# Tuning a Nanobody Against 8-oxo-dGTP Diphosphatase

The starting design is a nanobody that rests all three CDR loops and part of its framework against its target, 8-oxo-dGTP diphosphatase from Solirubrobacter.

Target sequence: MSAIASTRRTLRVARALVESDGCVLLVRRAAWDSLPGQWELPGGKIDRGERVLEGLAREVEEETGLMLADARHVSAREMISPRGNLVREHVYGAGAIGTVTLSDEHDAYAWVEDPFALELTDSAAAAFSLAS

Starting nanobody: QVQLVESGGGLVQAGGSLRLSCTASGRTSSIRFMAWFRQAPGKEREFLATVNWKFGTTYYMDSVKGRFTISRDKGKNTVYLQMDSLKPEDTAVYYCTALTFVGYWEDYWGQGTQVTVSS

Predicted starting complex, target first:
């Protein structure tokens, strides 16, 4: 085994495909962040010890102020991040309760019928084509 | 509820072209997005391109942008993948997928079609 192999980290990530009246919610990454101005699904890293849906609900509430409703698992996939970490990403479809109030992580939100009209991150675009 | 059947795969020389088709049947009114994935032996499935069924807007991964074109014909319930300038590394099983909504999201996969690009 090489020392390079011993530095790989495994990350769990979850994203919410929040639907309301034929629209889906997207949030725009802040100008100071990586991939600035690109749109993504709300969600993020799942903390050690959290269940995936529990962590997703926390991240969505932190980022948008919304409470997830009727969440269902849609898909999961694995990939290698640009930094070399193994990432397991889950997508849940859900409704939401409340009014959007963004954290500092995002500088815009939109409810859209056509997410491809926005400049999506690759991860967000893949969520609209996912397999379980 | 939705069945997907791919066709159009085969053997082609490097630099050549193929057009894949995928026809949906069943509850096709529920389709919101259709997409193409591929999987080479020993590798992870790779997302390639997707199309919004209602609006026809598209998204492409950088690995295929400029070489592959996704399109759809709603009247035939068919999505296409036009593959140009094929390379040996494009050799894979290609899968058609559909993401549907009927009060909840659900995905469907075809059985796949083999594309082999010889050098």
């Amino acid at each position: 085994m090489s020392a390079i192999a011993s530095t790989r980290r495994t990350l769990r990530v979850a994203r919410a495909l929040v639907e309301s009246d034929g629209c889906v919610l997207l949030v725009r990454r802040a100008a100071w962040d990586s991939l600035p101005g690109q749109w993504e699904l709300p969600g993020g890293k799942i903390d050690r010890g959290e269940r995936v849906l529990e962590g997703l609900a926390r991240e969505v509430e932190e980022e948008t102020g919304l409470m997830l409703a009727d969440a269902r698992h849609v898909s999961a996939r694995e990939m290698i991040s640009p930094r070399g970490n193994l990432v397991r990403e889950h997508v849940y479809g859900a409704g939401a309760i409340g009014t959007v109030t963004l954290s500092d992580e995002h500088d815009a939100y939109a409810w859209v019928e056509d997410p491809f009209a926005l400049e999506l991150t690759d991860s967000a675009a893949a969520a609209f084509s996912l397999a379980s | 509820q939705v069945q997907l059947v791919e066709s159009g795969g085969g053997l082609v020389q490097a630099g050549g072209s193929l057009r894949l088709s995928c026809t949906a049947s069943g509850r096709t009114s529920s389709i919101r997005f259709m997409a193409w994935f591929r999987q080479a032996p020993g590798k992870e499935r790779e997302f390639l391109a997707t199309v919004n069924w209602k609006f026809g807007t598209t998204y492409y991964m950088d690995s295929v942008k400029g070489r592959f074109t996704i399109s759809r014909d709603k009247g035939k319930n068919t999505v296409y993948l036009q593959m140009d300038s094929l390379k040996p590394e494009d050799t894979a099983v290609y899968y058609c997928t559909a993401l549907t909504f009927v009060g909840y999201w659900e995905d469907y996969w075809g059985q796949g079609t083999q594309v082999t690009v010889s050098s």

Residues are numbered sequentially along each chain, not by an antibody scheme. CDR2 covers the target's Glu113, Asp114 and Phe116, with CDR1 alongside. CDR3 spans the strand bearing Leu17 and Glu19 and the target's tail, Leu130 to Ser132. All structures and outcomes here are computed predictions, not experimental results.

## Candidate 1

Problem: The edit is phenylalanine 55 to glycine in CDR2, where the ring lies against the target's Glu113 and Asp114. How is this candidate predicted to fare against the starting design?

Solution: It fares worse, and no reliable pose emerges. Glycine probably gives up useful packing and may loosen the loop. The starting design remains the running best.

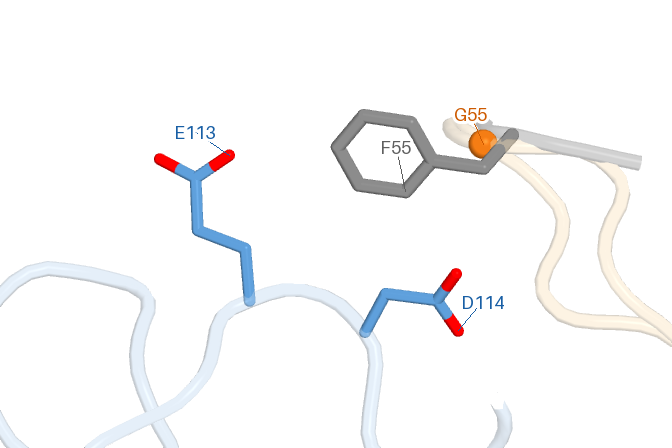
Phenylalanine 55 to glycine, with the old side chain in gray, the new residue in orange and the target's Glu113 and Asp114 in blue. The close-ups each come from a single predicted structure, whose polar contacts are dashed; only those that persist from model to model count as bonds in the text.

## Candidate 2

Problem: Phenylalanine 55 to leucine puts a branched side chain in place of that same ring. Is this a stronger predicted binder?

Solution: No, it is expected to be weaker, and its placement is uncertain. Hydrophobicity alone seems insufficient, so the broad, flat ring may be what matters. Phe55 stays.

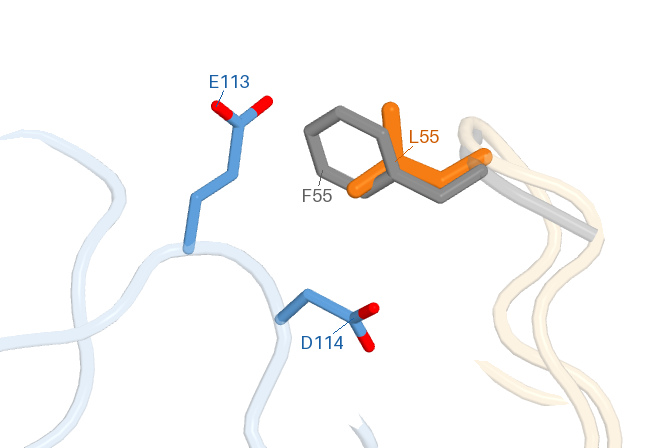
Phenylalanine 55 to leucine, beside the target's Glu113 and Asp114.

## Candidate 3

Problem: In CDR3, Asp107 touches the target's Leu130, Ala131 and Ser132, hydrogen-bonding to the last. Does aspartate 107 to serine enhance predicted affinity?

Solution: Yes, and this becomes the running best. Ser107 trades those contacts for a hydrogen bond to the backbone of the target's Val74. Removing a negative charge near the target's C-terminus may be worth more than the lost contacts.

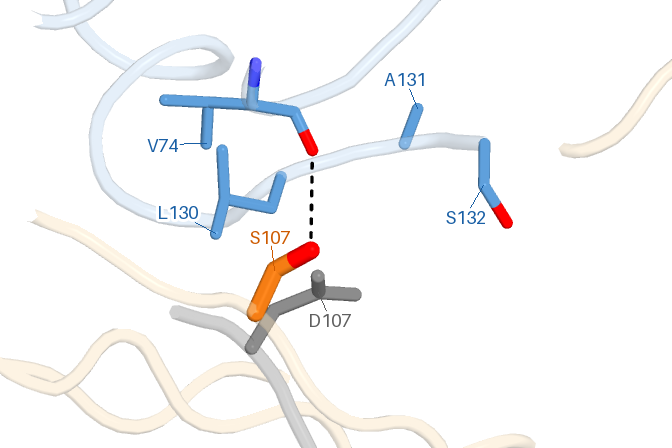
Aspartate 107 to serine, with the target's Val74, Leu130, Ala131 and Ser132.

## Candidate 4

Problem: This candidate combines asparagine 52 to serine, threonine 57 to serine and serine 107 to asparagine. Asn52 and Thr57 hydrogen-bond to the target's Asp114, and Ser107 to its Val74 backbone. How does it fare in the prediction?

Solution: About equally, so the running best stands. Both serines keep the bonding to Asp114, while Asn107 bonds to the target's Leu130 backbone and touches Ala131. Small, neutral polar residues appear to substitute for one another here, though opposing effects could cancel.

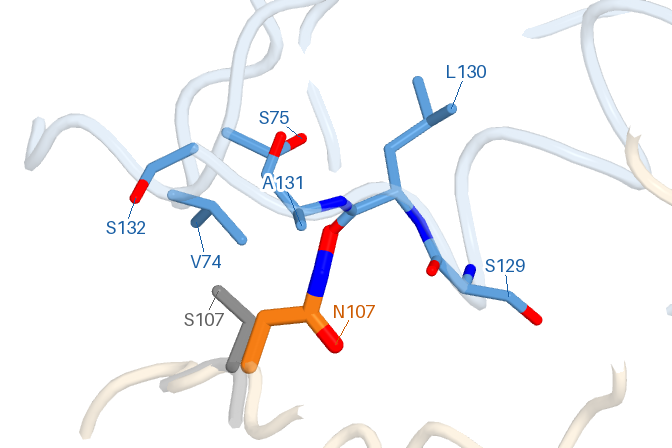
Serine 107 to asparagine, near the target's Val74, Leu130 and Ala131.

## Candidate 5

Problem: Threonine 57 to isoleucine changes a CDR2 residue that touches and hydrogen-bonds to the target's Asp114. Is stronger binding expected?

Solution: No, predicted binding is far weaker, with no dependable pose. Isoleucine lacks the hydroxyl that threonine and serine share, which probably deprives Asp114 of a partner. Thr57 stays.

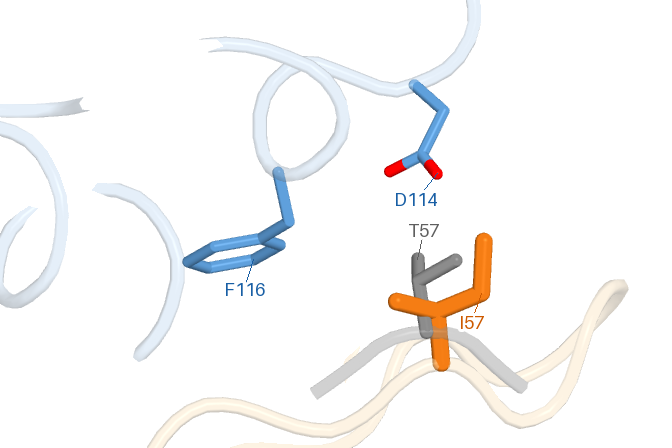
Threonine 57 to isoleucine, beside the target's Asp114 and Phe116.

## Candidate 6

Problem: The edits are phenylalanine 33 to asparagine in CDR1, with tryptophan 105 to tyrosine and glutamate 106 to aspartate in CDR3. Phe33 touches the target's Pro115, Phe116 and Phe128, Trp105 covers its Leu17, Glu19, Val24 and Gly93, and Glu106 has no lasting contact. Is modelled affinity enhanced?

Solution: Yes, and all three edits carry forward. Asn33 still touches Phe116, Tyr105 meets Leu17 and hydrogen-bonds to Glu19, and Asp106 remains unengaged. The binder's Arg32 gains a salt bridge to Glu19, and its Thr50 a hydrogen bond to the target's Ser129. Better polar pairing around Glu19 may help, but no single edit can be credited.

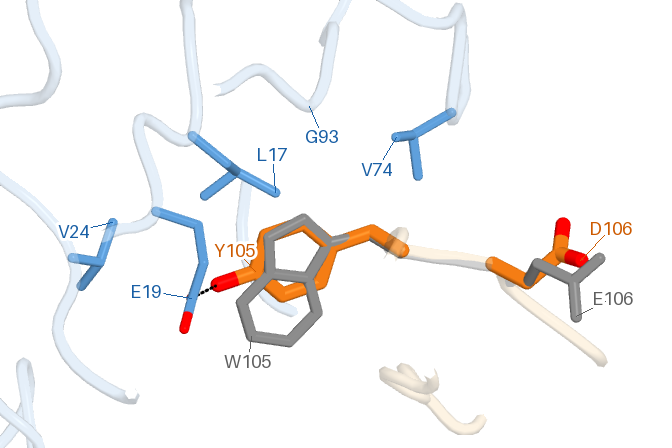
Tryptophan 105 to tyrosine and glutamate 106 to aspartate, with the target's Leu17, Glu19 and Val24.

## Candidate 7

Problem: Lys54 in CDR2 forms a salt bridge with the target's Glu113. How is lysine 54 to arginine predicted to fare?

Solution: About equally, so Lys54 stays. Arginine preserves the salt bridge, suggesting that either positive side chain serves. New contacts from the binder's Tyr59 to the target's Leu120, and from Ser107 to the target's Leu130, bring no clear gain.

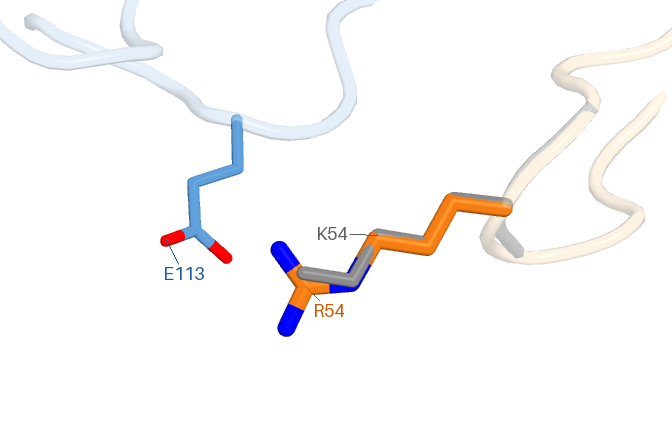
Lysine 54 to arginine, beside the target's Glu113.

## Candidate 8

Problem: Leucine 99 to alanine shortens a CDR3 side chain that leans on the target's Phe128. Is this a stronger predicted binder?

Solution: Yes, and it becomes the running best. Ala99 and Tyr105 now touch the target's Leu130. In the framework, Phe37 shifts from Leu130 to Ala131, Arg45 bonds to the target's Ser132 backbone, and Ala35 and Phe47 lose contact with its Ser129. The smaller residue plausibly lets the target's tail settle more comfortably.

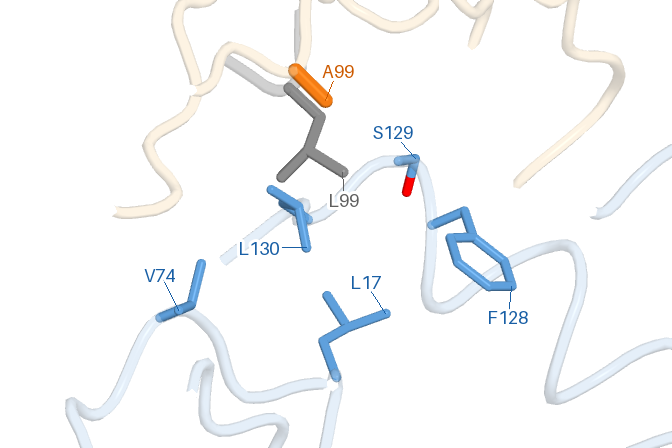
Leucine 99 to alanine, near the target's Phe128, Ser129 and Leu130.

## Candidate 9

Problem: Thr100 in CDR3 makes no consistent contact with the target. Does threonine 100 to valine enhance computed affinity?

Solution: Yes, greatly, and the edit joins the running best. Val100 only grazes the target's Leu130, so contacts do not explain the gain. Swapping a hydroxyl for a methyl group might favor a useful loop shape.

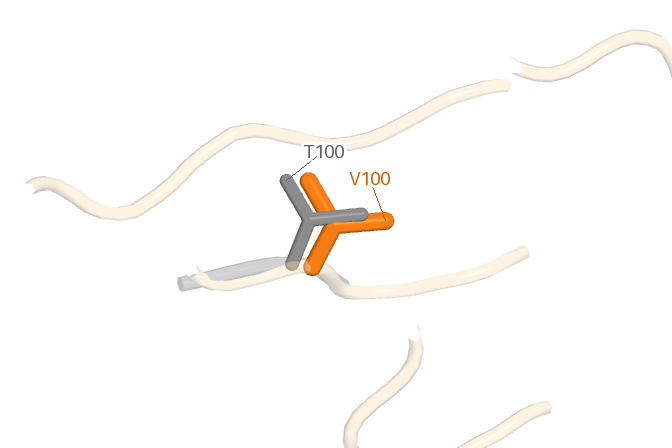
Threonine 100 to valine, with no target residue close enough to be drawn.

## Candidate 10

Problem: This candidate combines phenylalanine 55 to leucine, threonine 58 to aspartate and tyrosine 104 to glycine. Phe55 lies on the target's Glu113 and Asp114, Thr58 brushes its Phe116, and Tyr104 rests on its Arg72. How is it expected to fare?

Solution: Far worse, without a credible pose, and the edits are dropped. Leu55 is already unfavorable alone in Candidate 2. Losing another ring and adding negative charge near an acidic patch may compound the harm, but the contributions cannot be separated.

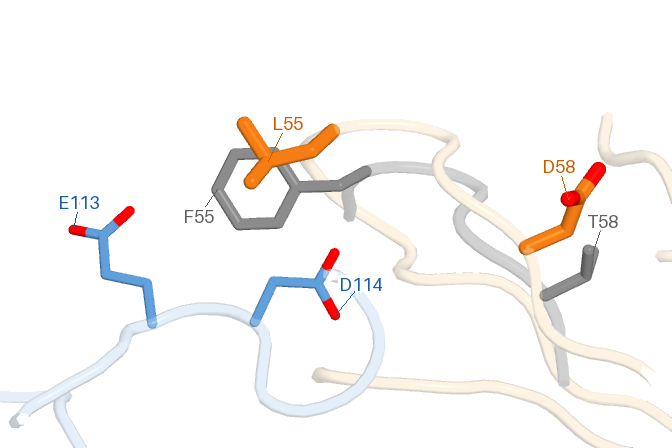
Phenylalanine 55 to leucine and threonine 58 to aspartate, with the target's Glu113 and Asp114.

## Candidate 11

Problem: Tyr105 now touches the target's Leu17, Val74 and Leu130 and hydrogen-bonds to Glu19. Does tyrosine 105 to tryptophan give a stronger predicted binder?

Solution: No, it is modelled to bind about as well, and Tyr105 stays. Tryptophan keeps the hydrophobic contacts but loses Glu19. This suggests that a large aromatic face matters more here than the hydrogen bond.

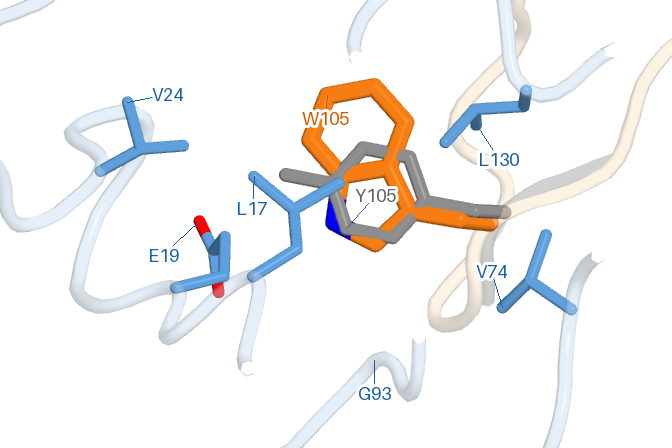
Tyrosine 105 to tryptophan, among the target's Leu17, Glu19, Val74 and Leu130.

## Candidate 12

Problem: Thr50 in CDR2 sits against the target's Phe116. Does threonine 50 to valine enhance predicted affinity?

Solution: No, it is comparable, and Thr50 stays. Valine still meets Phe116, probably because its shape resembles threonine's. The binder's Asn52 loses its hydrogen bond to the target's Asp114 at no evident net cost.

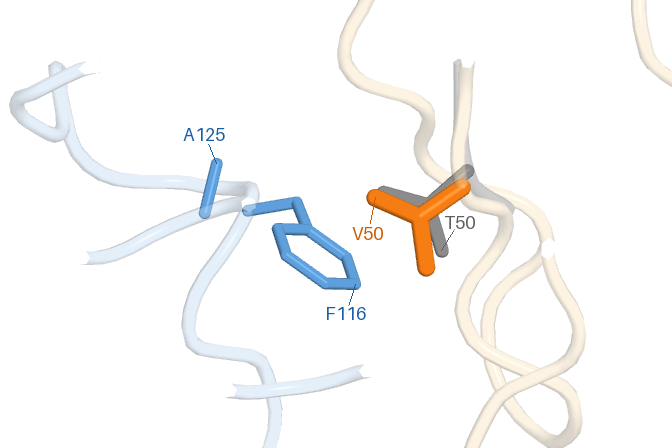
Threonine 50 to valine, near the target's Phe116 and Ala125.

## Candidate 13

Problem: In the running best, Ser107 touches the target's Leu130 and hydrogen-bonds to its backbone. How does serine 107 to arginine fare in the prediction?

Solution: Far worse, and the nanobody cannot be placed reliably. Arginine may be too bulky beside the target's tail. With aspartate also trailing serine, and asparagine tolerated in combination, the site seems to prefer small, neutral residues. Ser107 stays.

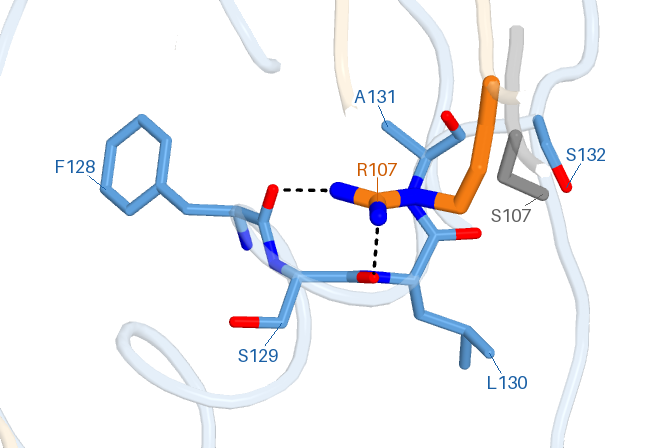
Serine 107 to arginine, alongside the target's Phe128 to Ser132.

## Candidate 14

Problem: Asn52 hydrogen-bonds to the target's Asp114 and touches Phe116. Is asparagine 52 to isoleucine expected to strengthen binding?

Solution: No, predicted binding is far weaker and the pose is unresolved, so Asn52 stays. Candidate 12 tolerates losing this hydrogen bond, so the likelier trouble is a branched, nonpolar group crowding the charged Asp114.

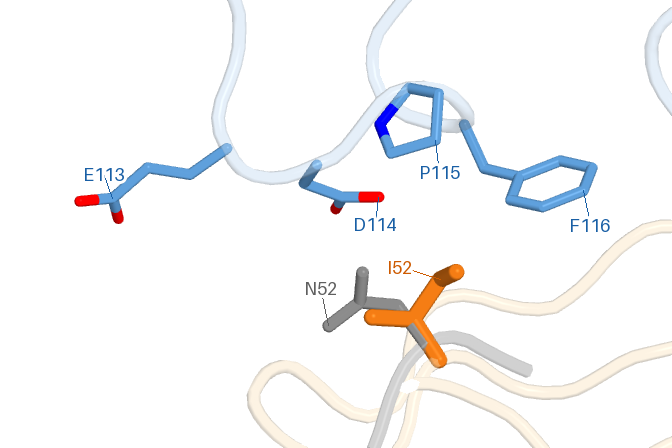
Asparagine 52 to isoleucine, beside the target's Glu113 to Phe116.

## Candidate 15

Problem: The edits are arginine 32 to histidine, asparagine 52 to valine and lysine 54 to isoleucine. Arg32 and Lys54 form salt bridges with the target's Glu19 and Glu113, respectively, and Asn52 bonds to its Asp114. Is computed affinity enhanced?

Solution: No, it is greatly diminished, with no trustworthy pose, and the running best stands. Each edit removes a charged or polar partner of a target carboxylate. That is a plausible cause, although none is tested alone.

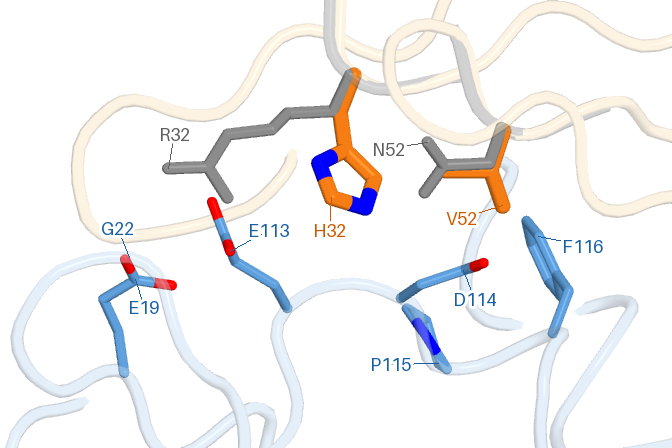
Asparagine 52 to valine and arginine 32 to histidine, laid onto the earlier design's pose near the target's Glu19, Gly22, Asp114 and Phe116.

## Candidate 16

Problem: Thr57 hydrogen-bonds to the target's Asp114 and now touches Phe116. Does threonine 57 to glutamate make a stronger predicted binder?

Solution: No, it is expected to be far weaker, and no convincing pose is found. Glutamate probably repels Asp114 and, like isoleucine, cannot replace the hydroxyl as a hydrogen-bond donor. Thr57 stays.

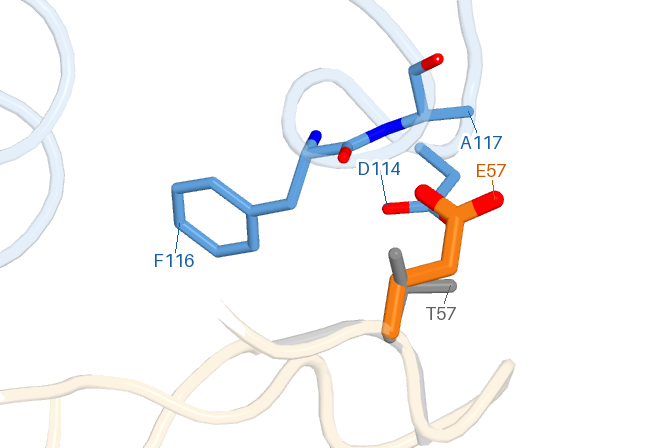
Threonine 57 to glutamate, laid onto the earlier design's pose near the target's Asp114, Phe116 and Ala117.

## The final design

The overall best is Candidate 9: QVQLVESGGGLVQAGGSLRLSCTASGRTSSIRNMAWFRQAPGKEREFLATVNWKFGTTYYMDSVKGRFTISRDKGKNTVYLQMDSLKPEDTAVYYCTAAVFVGYYDSYWGQGTQVTVSS

It carries phenylalanine 33 to asparagine, leucine 99 to alanine, threonine 100 to valine, tryptophan 105 to tyrosine, glutamate 106 to aspartate and aspartate 107 to serine. It is predicted to bind far better than the starting design, with a confidently modelled interface.

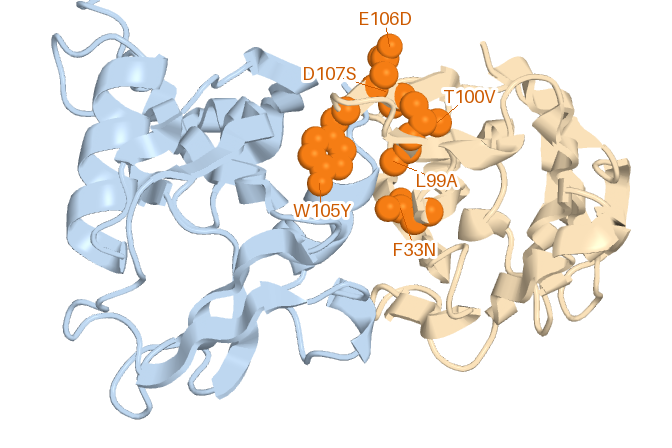
The final complex, with the target in pale blue, the binder in pale orange and side chains that differ from the start as orange spheres.

## What this target wants

Against the target's Glu113, Asp114 and Phe116, the predictions favor a CDR2 with small hydrogen-bond donors at 52 and 57, lysine or arginine at 54, and phenylalanine at 55. Threonine or valine suits position 50.

Around the target's Leu17 and Glu19, they favor tyrosine or tryptophan at binder position 105, with Arg32 supplying a nearby positive charge. Beside the target's tail, they favor alanine over leucine at binder position 99 and a small, neutral polar residue at 107. Valine at 100 is strongly favored despite scant contact. The binder's Phe37, Phe47, Tyr59 and Trp109 also line the modelled interface but are never edited.

The predictions argue against branched, nonpolar residues at 52 or 57, a negative charge at 57, loss of the ring at 55, and charge at 107, especially on a side chain as large as arginine.